An arginine projected from a strand of the target, a WYL domain-containing protein from an uncultured Selenomonas sp., with acidic side chains of a nanobody gathered around it. The site ran from this strand through a short loop to a helix bearing both greasy and acidic residues.

Target sequence: MDKFCTIYMYSGACVTVKFAADTSLMDALVDWFGKSFRIKEEGDGKMLVTLKCNEEAMKYWALQYGDCIEIMEPERLRAAVREVVERMAKKYADCPASPVQSF

Starting nanobody: EVQLQASGGGLVQAGGSLRLSCAASGSIYRIIIWAWYRQSPGKERELVAKSFSTGPRYADSVKGRFTISNDAAKNTVDLQMNSLKPEDTAVYYCNAKYLRKDGDEYVLQDVWGQGTQVTVSS

In silico complex, binder last:
Amino acid sequence: MDKFCTIYMYSGACVTVKFAADTSLMDALVDWFGKSFRIKEEGDGKMLVTLKCNEEAMKYWALQYGDCIEIMEPERLRAAVREVVERMAKKYADCPASPVQSF
Amino acid sequence: EVQLQASGGGLVQAGGSLRLSCAASGSIYRIIIWAWYRQSPGKERELVAKSFSTGPRYADSVKGRFTISNDAAKNTVDLQMNSLKPEDTAVYYCNAKYLRKDGDEYVLQDVWGQGTQVTVSS
């Protein structure tokens, strides 16, 4: 995706990223990244994707898809995503859903 | 090697209709997105329509007049152009983003047709 790649090129170097994704995301991958990516079908509606992208941009991109995306490589990026997910989990852990209030 | 062949262009009077077709040939595993672009002399190529699995999208200037559709079995995409205006005059290009098999992987590729002239007379 021209817009996404342009914005995130200003925040650092591009690296090769490998991630697992639901195959239902294929249209989104093509729309966001355009070209220069490879996939290997893993079965059960999953695929392994390899592409080059700005590392910081990729962290935020992967997080927007929740558990539909799992960063595999590089390990530092996987770890960075894990740290964000752990912080998010703590923020929601003891916050019960509010009952529907009268309007 | 994959090639796109566009056809169906020509000269039509304002208010008329044309249907463009584009066929893909070659070693294709799956076409993911079809698109139609157009280019008038002295202007940059602009998007006309994209075909996503979630539905088509159109440039504002053609909404309601143009319809993109594709046939996965034939690896073709069409652009039905109704209520044509002189400003629709351009060379129309089809584009496909598709997967090519490379060993046990698939590689996303981008390919363009040669273009077909559409001329709308007033």

All structures here were computed, and every verdict on binding came from a prediction about the interface, not a measurement. Numbering runs sequentially along each chain, without an antibody scheme, and all mutations were in the binder.

At the start, the binder's CDR3 lay along the target strand, with Asp102 and Glu105 pairing with that arginine, Arg38, and Asp104 with target Lys40. CDR1 covered the target helix at Met26 and Val30, while CDR2 met its Asp27 and Asp31.

The first variant carried E105N in CDR3, and predicted affinity fell sharply. Glutamate had formed a salt bridge with target Arg38, which the shorter, neutral asparagine could not supply. The variant had no reliable placement on the target, suggesting that the charge or reach mattered.

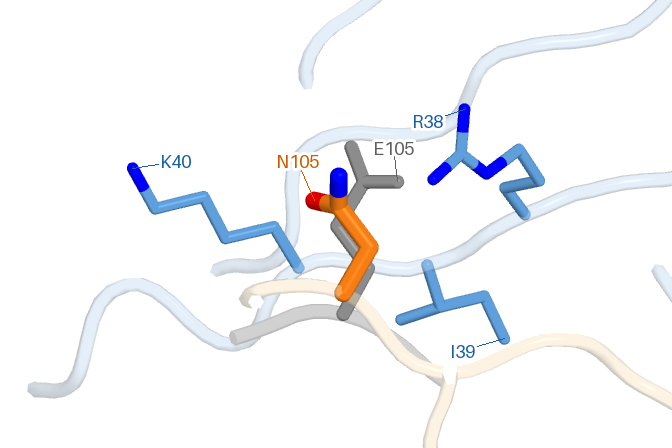
E105N beside target Arg38, Ile39 and Lys40, with the old side chain gray, the new one orange and target residues blue. These views use one predicted model apiece and draw its polar contacts as dashes; the text follows the consensus of the predictions, so the two can differ.

Y29W, F52V and Y106E together left predicted affinity about level. Binder Glu106 kept the backbone hydrogen bond to target Ile39 but brought a like charge near Glu41, which gained a possibly compensating salt bridge from binder Arg30. Val52 touched target Asp27 instead of Asp31, and Trp29 found no steady partner. Hydrogen bonds from binder Ser53 and Leu108 were lost. The start remained the running best.

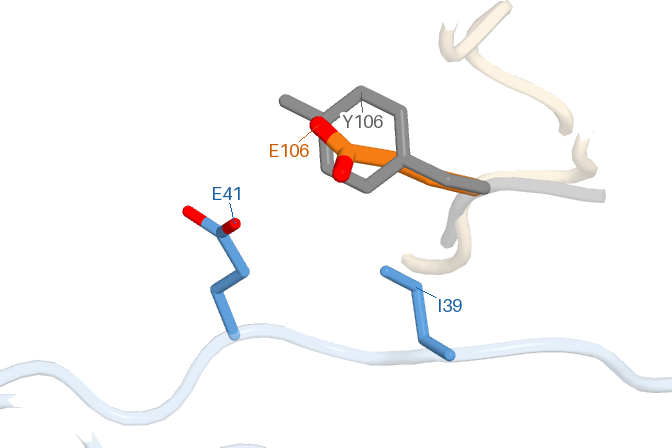
Y106E with target Ile39 and Glu41.

With I32K, L99D and L108F, predicted affinity dropped steeply and no dependable pose emerged. Binder Ile32 had rested on target Met26 and Val30, and Leu99 had grazed Met26 and Ile39, so charges probably suited neither spot. Leu108 had nestled against target Val30, Gly34, Lys35 and Phe37, where a ring might not fit. No single cause could be separated.

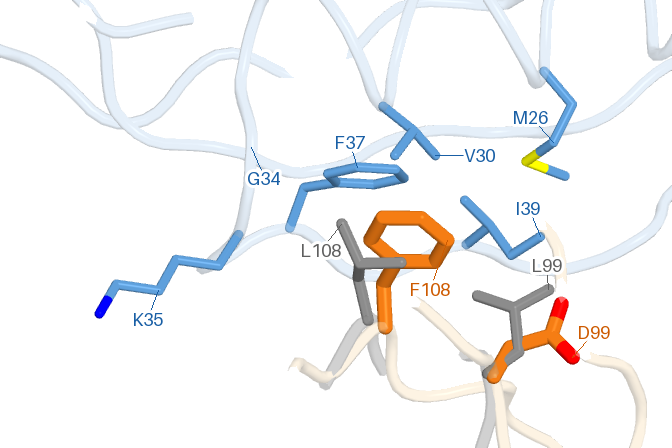
L108F and L99D, laid onto the earlier design's pose, with target Met26, Val30, Gly34, Lys35, Phe37 and Ile39.

V107Y alone produced a large fall in predicted affinity. The compact valine had sat against target Arg38, and with tyrosine the placement became uncertain. The ring may have crowded the arginine and its acidic partners.

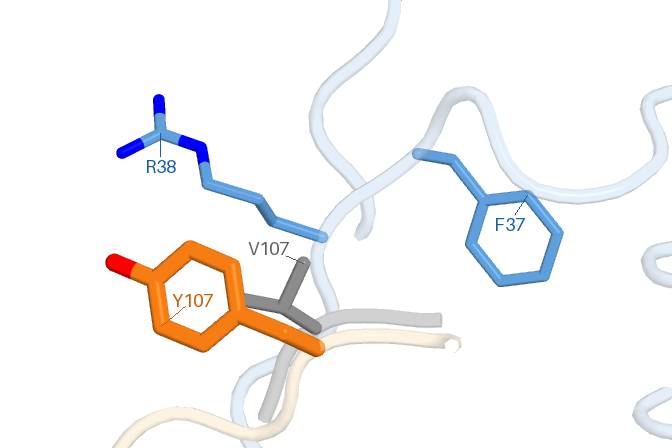
V107Y with target Phe37 and Arg38.

One position earlier in CDR3, Y106V also sent predicted affinity far down. Tyrosine had leaned on target Glu41 while its backbone bonded to Ile39. The valine variant gave no trustworthy pose from which to read a cause.

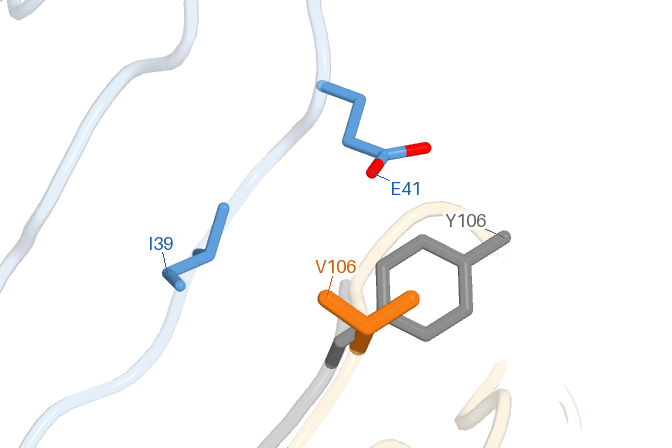
Y106V with target Ile39 and Glu41.

Predicted affinity held roughly steady with Y106T, which was not kept. Threonine preserved the backbone bond to target Ile39 and gave up the Glu41 contact, while binder Arg30 paired with that glutamate. The ring was therefore dispensable, and the contacts did not explain why similarly shaped valine had fared so differently.

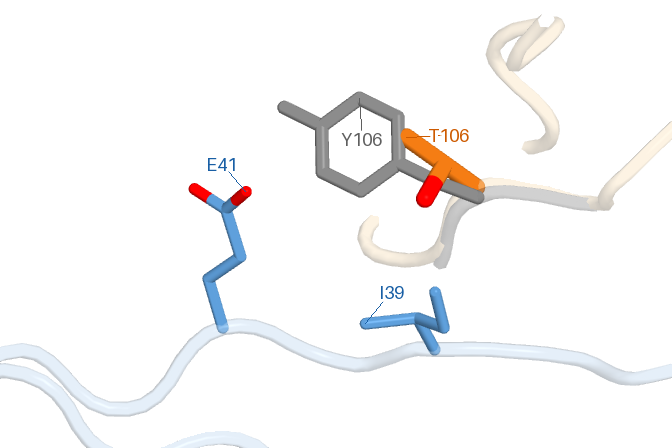
Y106T with target Ile39 and Glu41.

The combination I32V, L99G and L108F lowered predicted affinity and left the pose unresolved. The first two mutations trimmed nonpolar side chains near target Met26, and the third enlarged the residue against the target's loop. Lost coverage and crowding were both plausible.

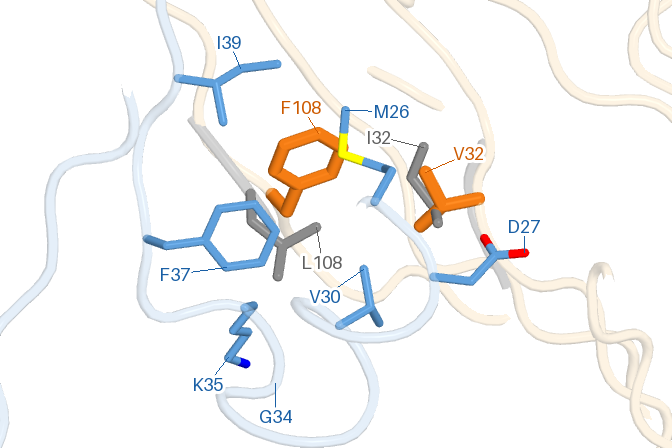
L108F and I32V with target Met26, Asp27, Val30, Gly34, Lys35, Phe37 and Ile39.

For Y29F, Y106H and L108Y, predicted affinity fell a long way, with no credible placement. Binder Tyr29 had only brushed target Glu41, whereas Tyr106 and Leu108 had both made backbone bonds to the target. A ring at 108 was again a suspect, though an unproven one.

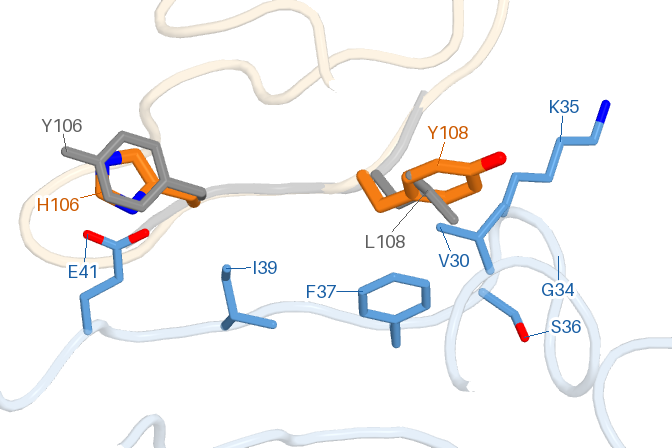
L108Y and Y106H with target Val30, Gly34, Lys35, Ser36, Phe37, Ile39 and Glu41.

R30E, I32Y and L108W likewise cut predicted affinity heavily. They reversed a CDR1 charge that had lain at the edge of target Met26 and put large rings where aliphatic side chains had met Val30. No pose was convincing, so steric strain remained a guess.

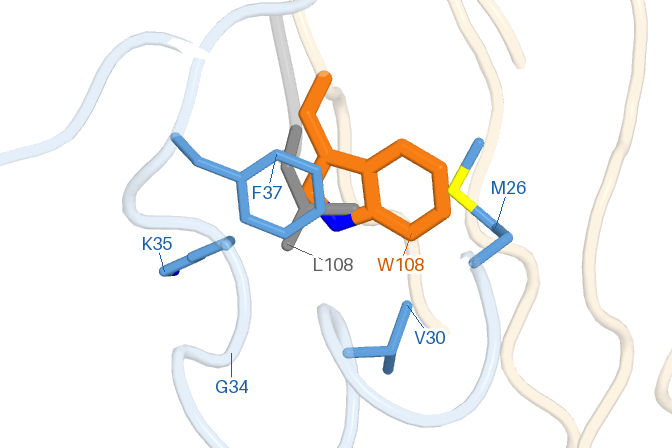
L108W with target Met26, Val30, Gly34, Lys35 and Phe37.

K97L, at the base of CDR3, raised predicted affinity and became the running best. Lysine had touched target Val30, and leucine reached both Val30 and Lys35. Removing a positive charge beside that target lysine probably helped, as binder Asp110 now paired with it. Binder Thr54 also gained a backbone bond to target Asp27. In exchange, binder Lys50 lost its salt bridge to Asp31, and Leu108 lost its Val30 contact and its backbone bond to Phe37.

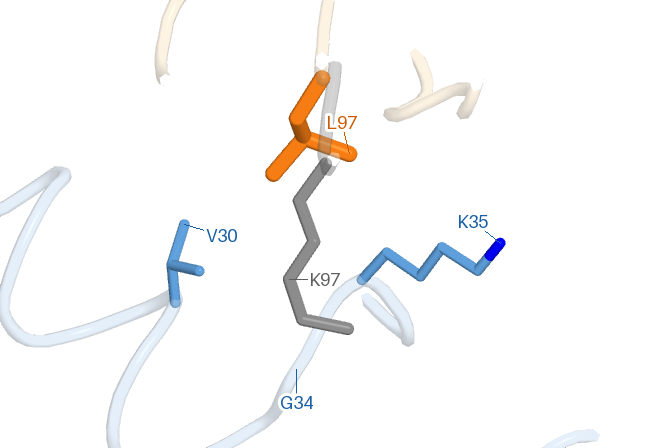
K97L with target Val30, Gly34 and Lys35.

On this new background, R57N, D102S and Y106N brought predicted affinity down. Binder Arg57 had paired with target Asp31, and Asp102 with Arg38, but neither neutral replacement held a steady contact. Asn106 retained the backbone bond to target Ile39 without tyrosine's packing there, and binder Thr54 lost its bond to Asp27. The missing salt bridges were a likely cause.

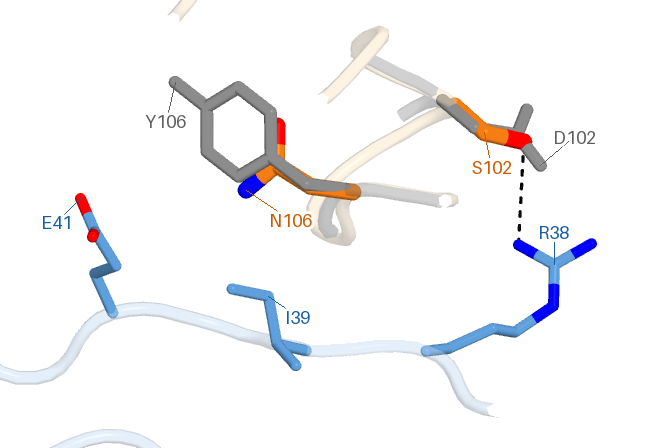
Y106N and D102S with target Arg38, Ile39 and Glu41.

A much larger fall in predicted affinity followed E105D, Y106N and D110Q, and the pose could not be established. Aspartate kept the charge of binder Glu105 but shortened its reach toward target Arg38, while glutamine removed the charge facing Lys35. Either could have contributed, as could the loss of tyrosine's contact with Ile39.

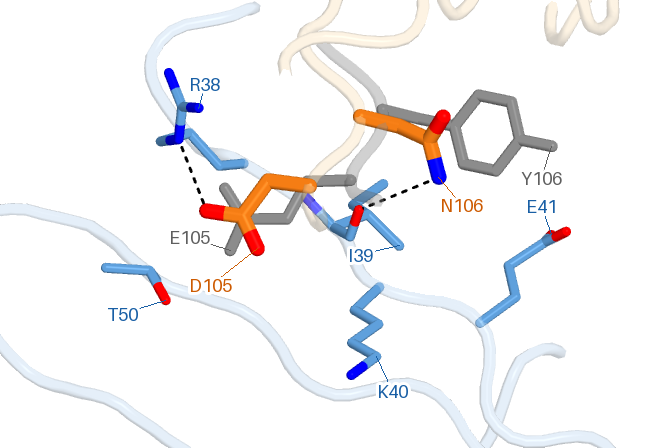
Y106N and E105D with target Arg38, Ile39, Lys40, Glu41 and Thr50.

D110V by itself reduced predicted affinity. Aspartate had both lain against target Lys35 and formed a salt bridge with it. Valine hardly reached the lysine, and binder Leu97 lost touch with it too, suggesting that the acid held Lys35 in place.

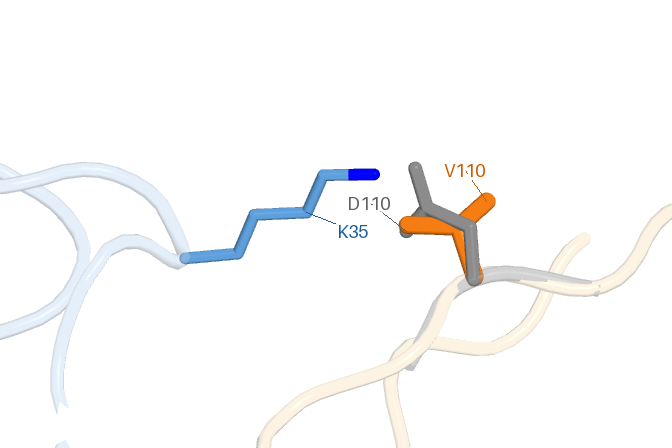
D110V with target Lys35.

Predicted affinity rose with F52R in CDR2, which joined K97L in the running best. Phenylalanine had lain against target Asp27 and Asp31 without answering their charge, whereas arginine formed salt bridges with both, a natural match for this acidic helix face. Binder Thr54 also settled against Asp27, and Tyr29 against target Glu41.

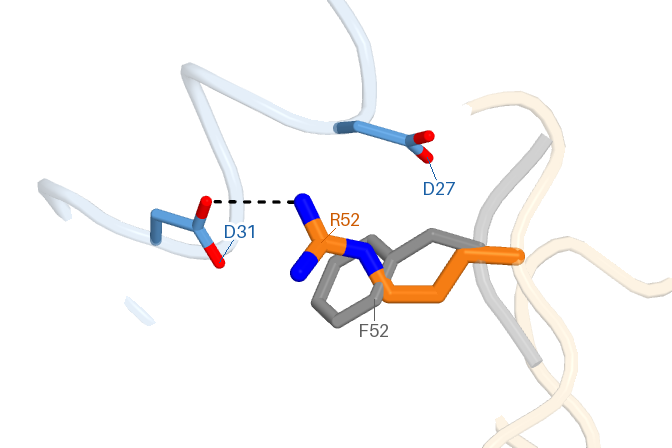
F52R with target Asp27 and Asp31.

When L97K, L99M and D102I were combined, predicted affinity declined. The restored lysine still touched target Val30 and Lys35 but returned a positive charge beside the latter. Met99 only skimmed target Ile39 and Glu41, and Ile102 gave up the salt bridge to Arg38. Both changes of charge probably hurt.

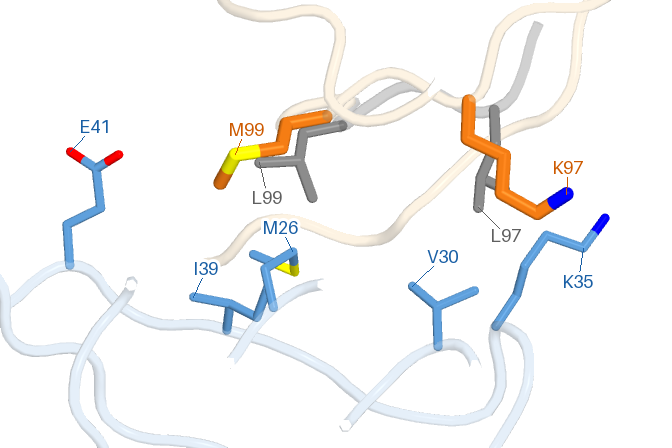
L97K and L99M with target Met26, Val30, Lys35, Ile39 and Glu41.

Y29F in CDR1 made no appreciable difference to predicted affinity and was not carried forward. Removing the hydroxyl erased a hydrogen bond to target Glu41 and left only a glancing contact, so that bond seemed to be worth little.

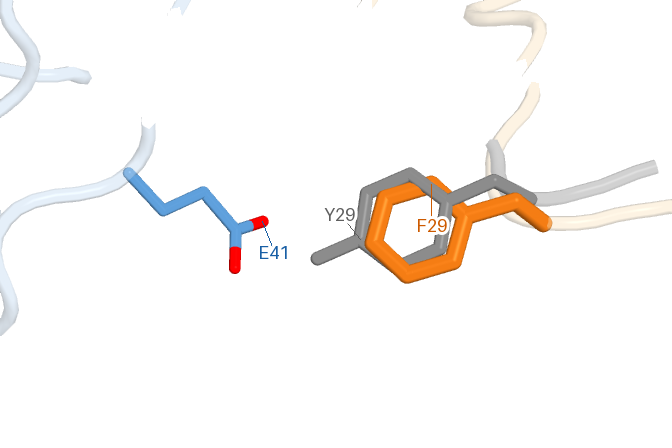
Y29F with target Glu41.

Under I32D, R52L and L108Q, predicted affinity plunged and no stable placement was found. Polar groups replaced the binder's hydrophobic contacts with target Met26 and Phe37, while leucine removed the charge facing Asp27 and Asp31. Each looked mismatched, but their effects could not be separated.

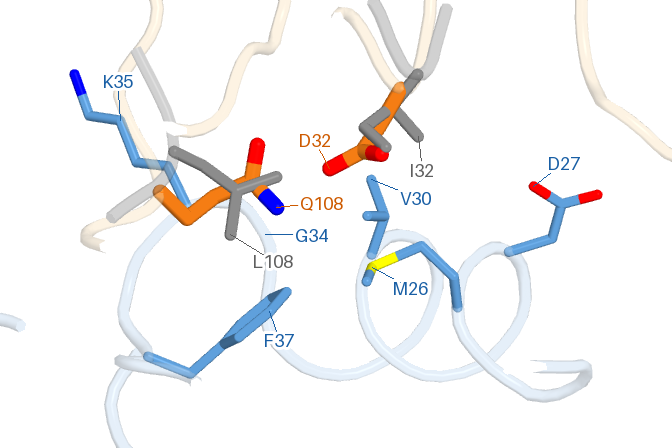
L108Q and I32D with target Met26, Asp27, Val30, Gly34, Lys35 and Phe37.

Y29N, Y106F and V107T lifted predicted affinity, and all three entered the running best. Phe106 kept the backbone bond to target Ile39 and added side-chain contact with Ile39 and Glu41. Thr107 lay against target Arg38 as valine had, although binder Glu105 now retained only its salt bridge there. Asn29 let go of Glu41. Closer packing along the strand may have helped, but no variant isolated these mutations.

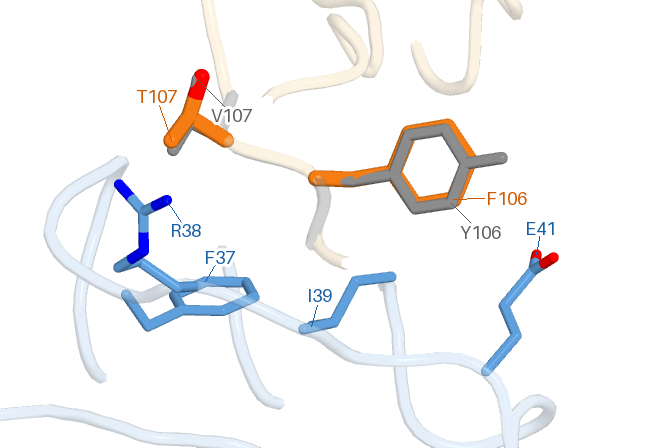
Y106F and V107T with target Phe37, Arg38, Ile39 and Glu41.

With R52N, predicted affinity fell. Asparagine still touched target Asp27 but could not replace arginine's salt bridge to Asp31, and binder Thr54 lost a hydrogen bond to Asp27. This supported the value of a long, positive side chain here.

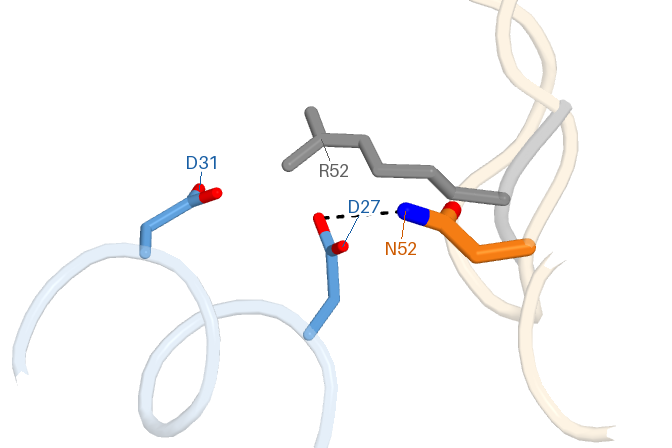
R52N with target Asp27 and Asp31.

The best design overall carried Y29N, F52R, K97L, Y106F and V107T. Its predicted affinity was far above that of the start, and its modelled interface was moderately confident.

Final nanobody: EVQLQASGGGLVQAGGSLRLSCAASGSINRIIIWAWYRQSPGKERELVAKSRSTGPRYADSVKGRFTISNDAAKNTVDLQMNSLKPEDTAVYYCNALYLRKDGDEFTLQDVWGQGTQVTVSS

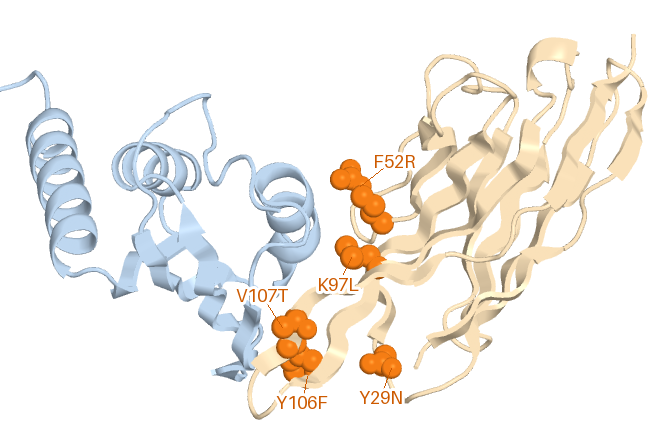
The final complex, with the target pale blue, the binder pale orange and side chains that differ from the start as orange spheres.

Taken together, the predictions favored complementary charges around a nonpolar center. The target's acidic helix face, Asp27 and Asp31, was best met by arginine at binder position 52, with hydrogen bonds from Ser53 and Thr54. Its basic residues called for acids in CDR3: Glu105 and probably Asp102 for Arg38, and Asp110 for Lys35, with Asp104 an untested partner for Lys40. Between these patches, the models favored leucine over lysine at 97 and retained aliphatic residues at 32, 99 and 108 against target Met26, Val30, Phe37 and Ile39. Along the strand, they favored a backbone bond from binder position 106 to Ile39, with phenylalanine in the best design, and a small side chain at 107. They argued against neutralizing the paired charges at 52, 105 and 110, and against valine at 106 or tyrosine at 107. On the weaker evidence of combined mutations, they also disfavored charges at 32 and 99 and aromatic or polar replacements for the binder's Leu108.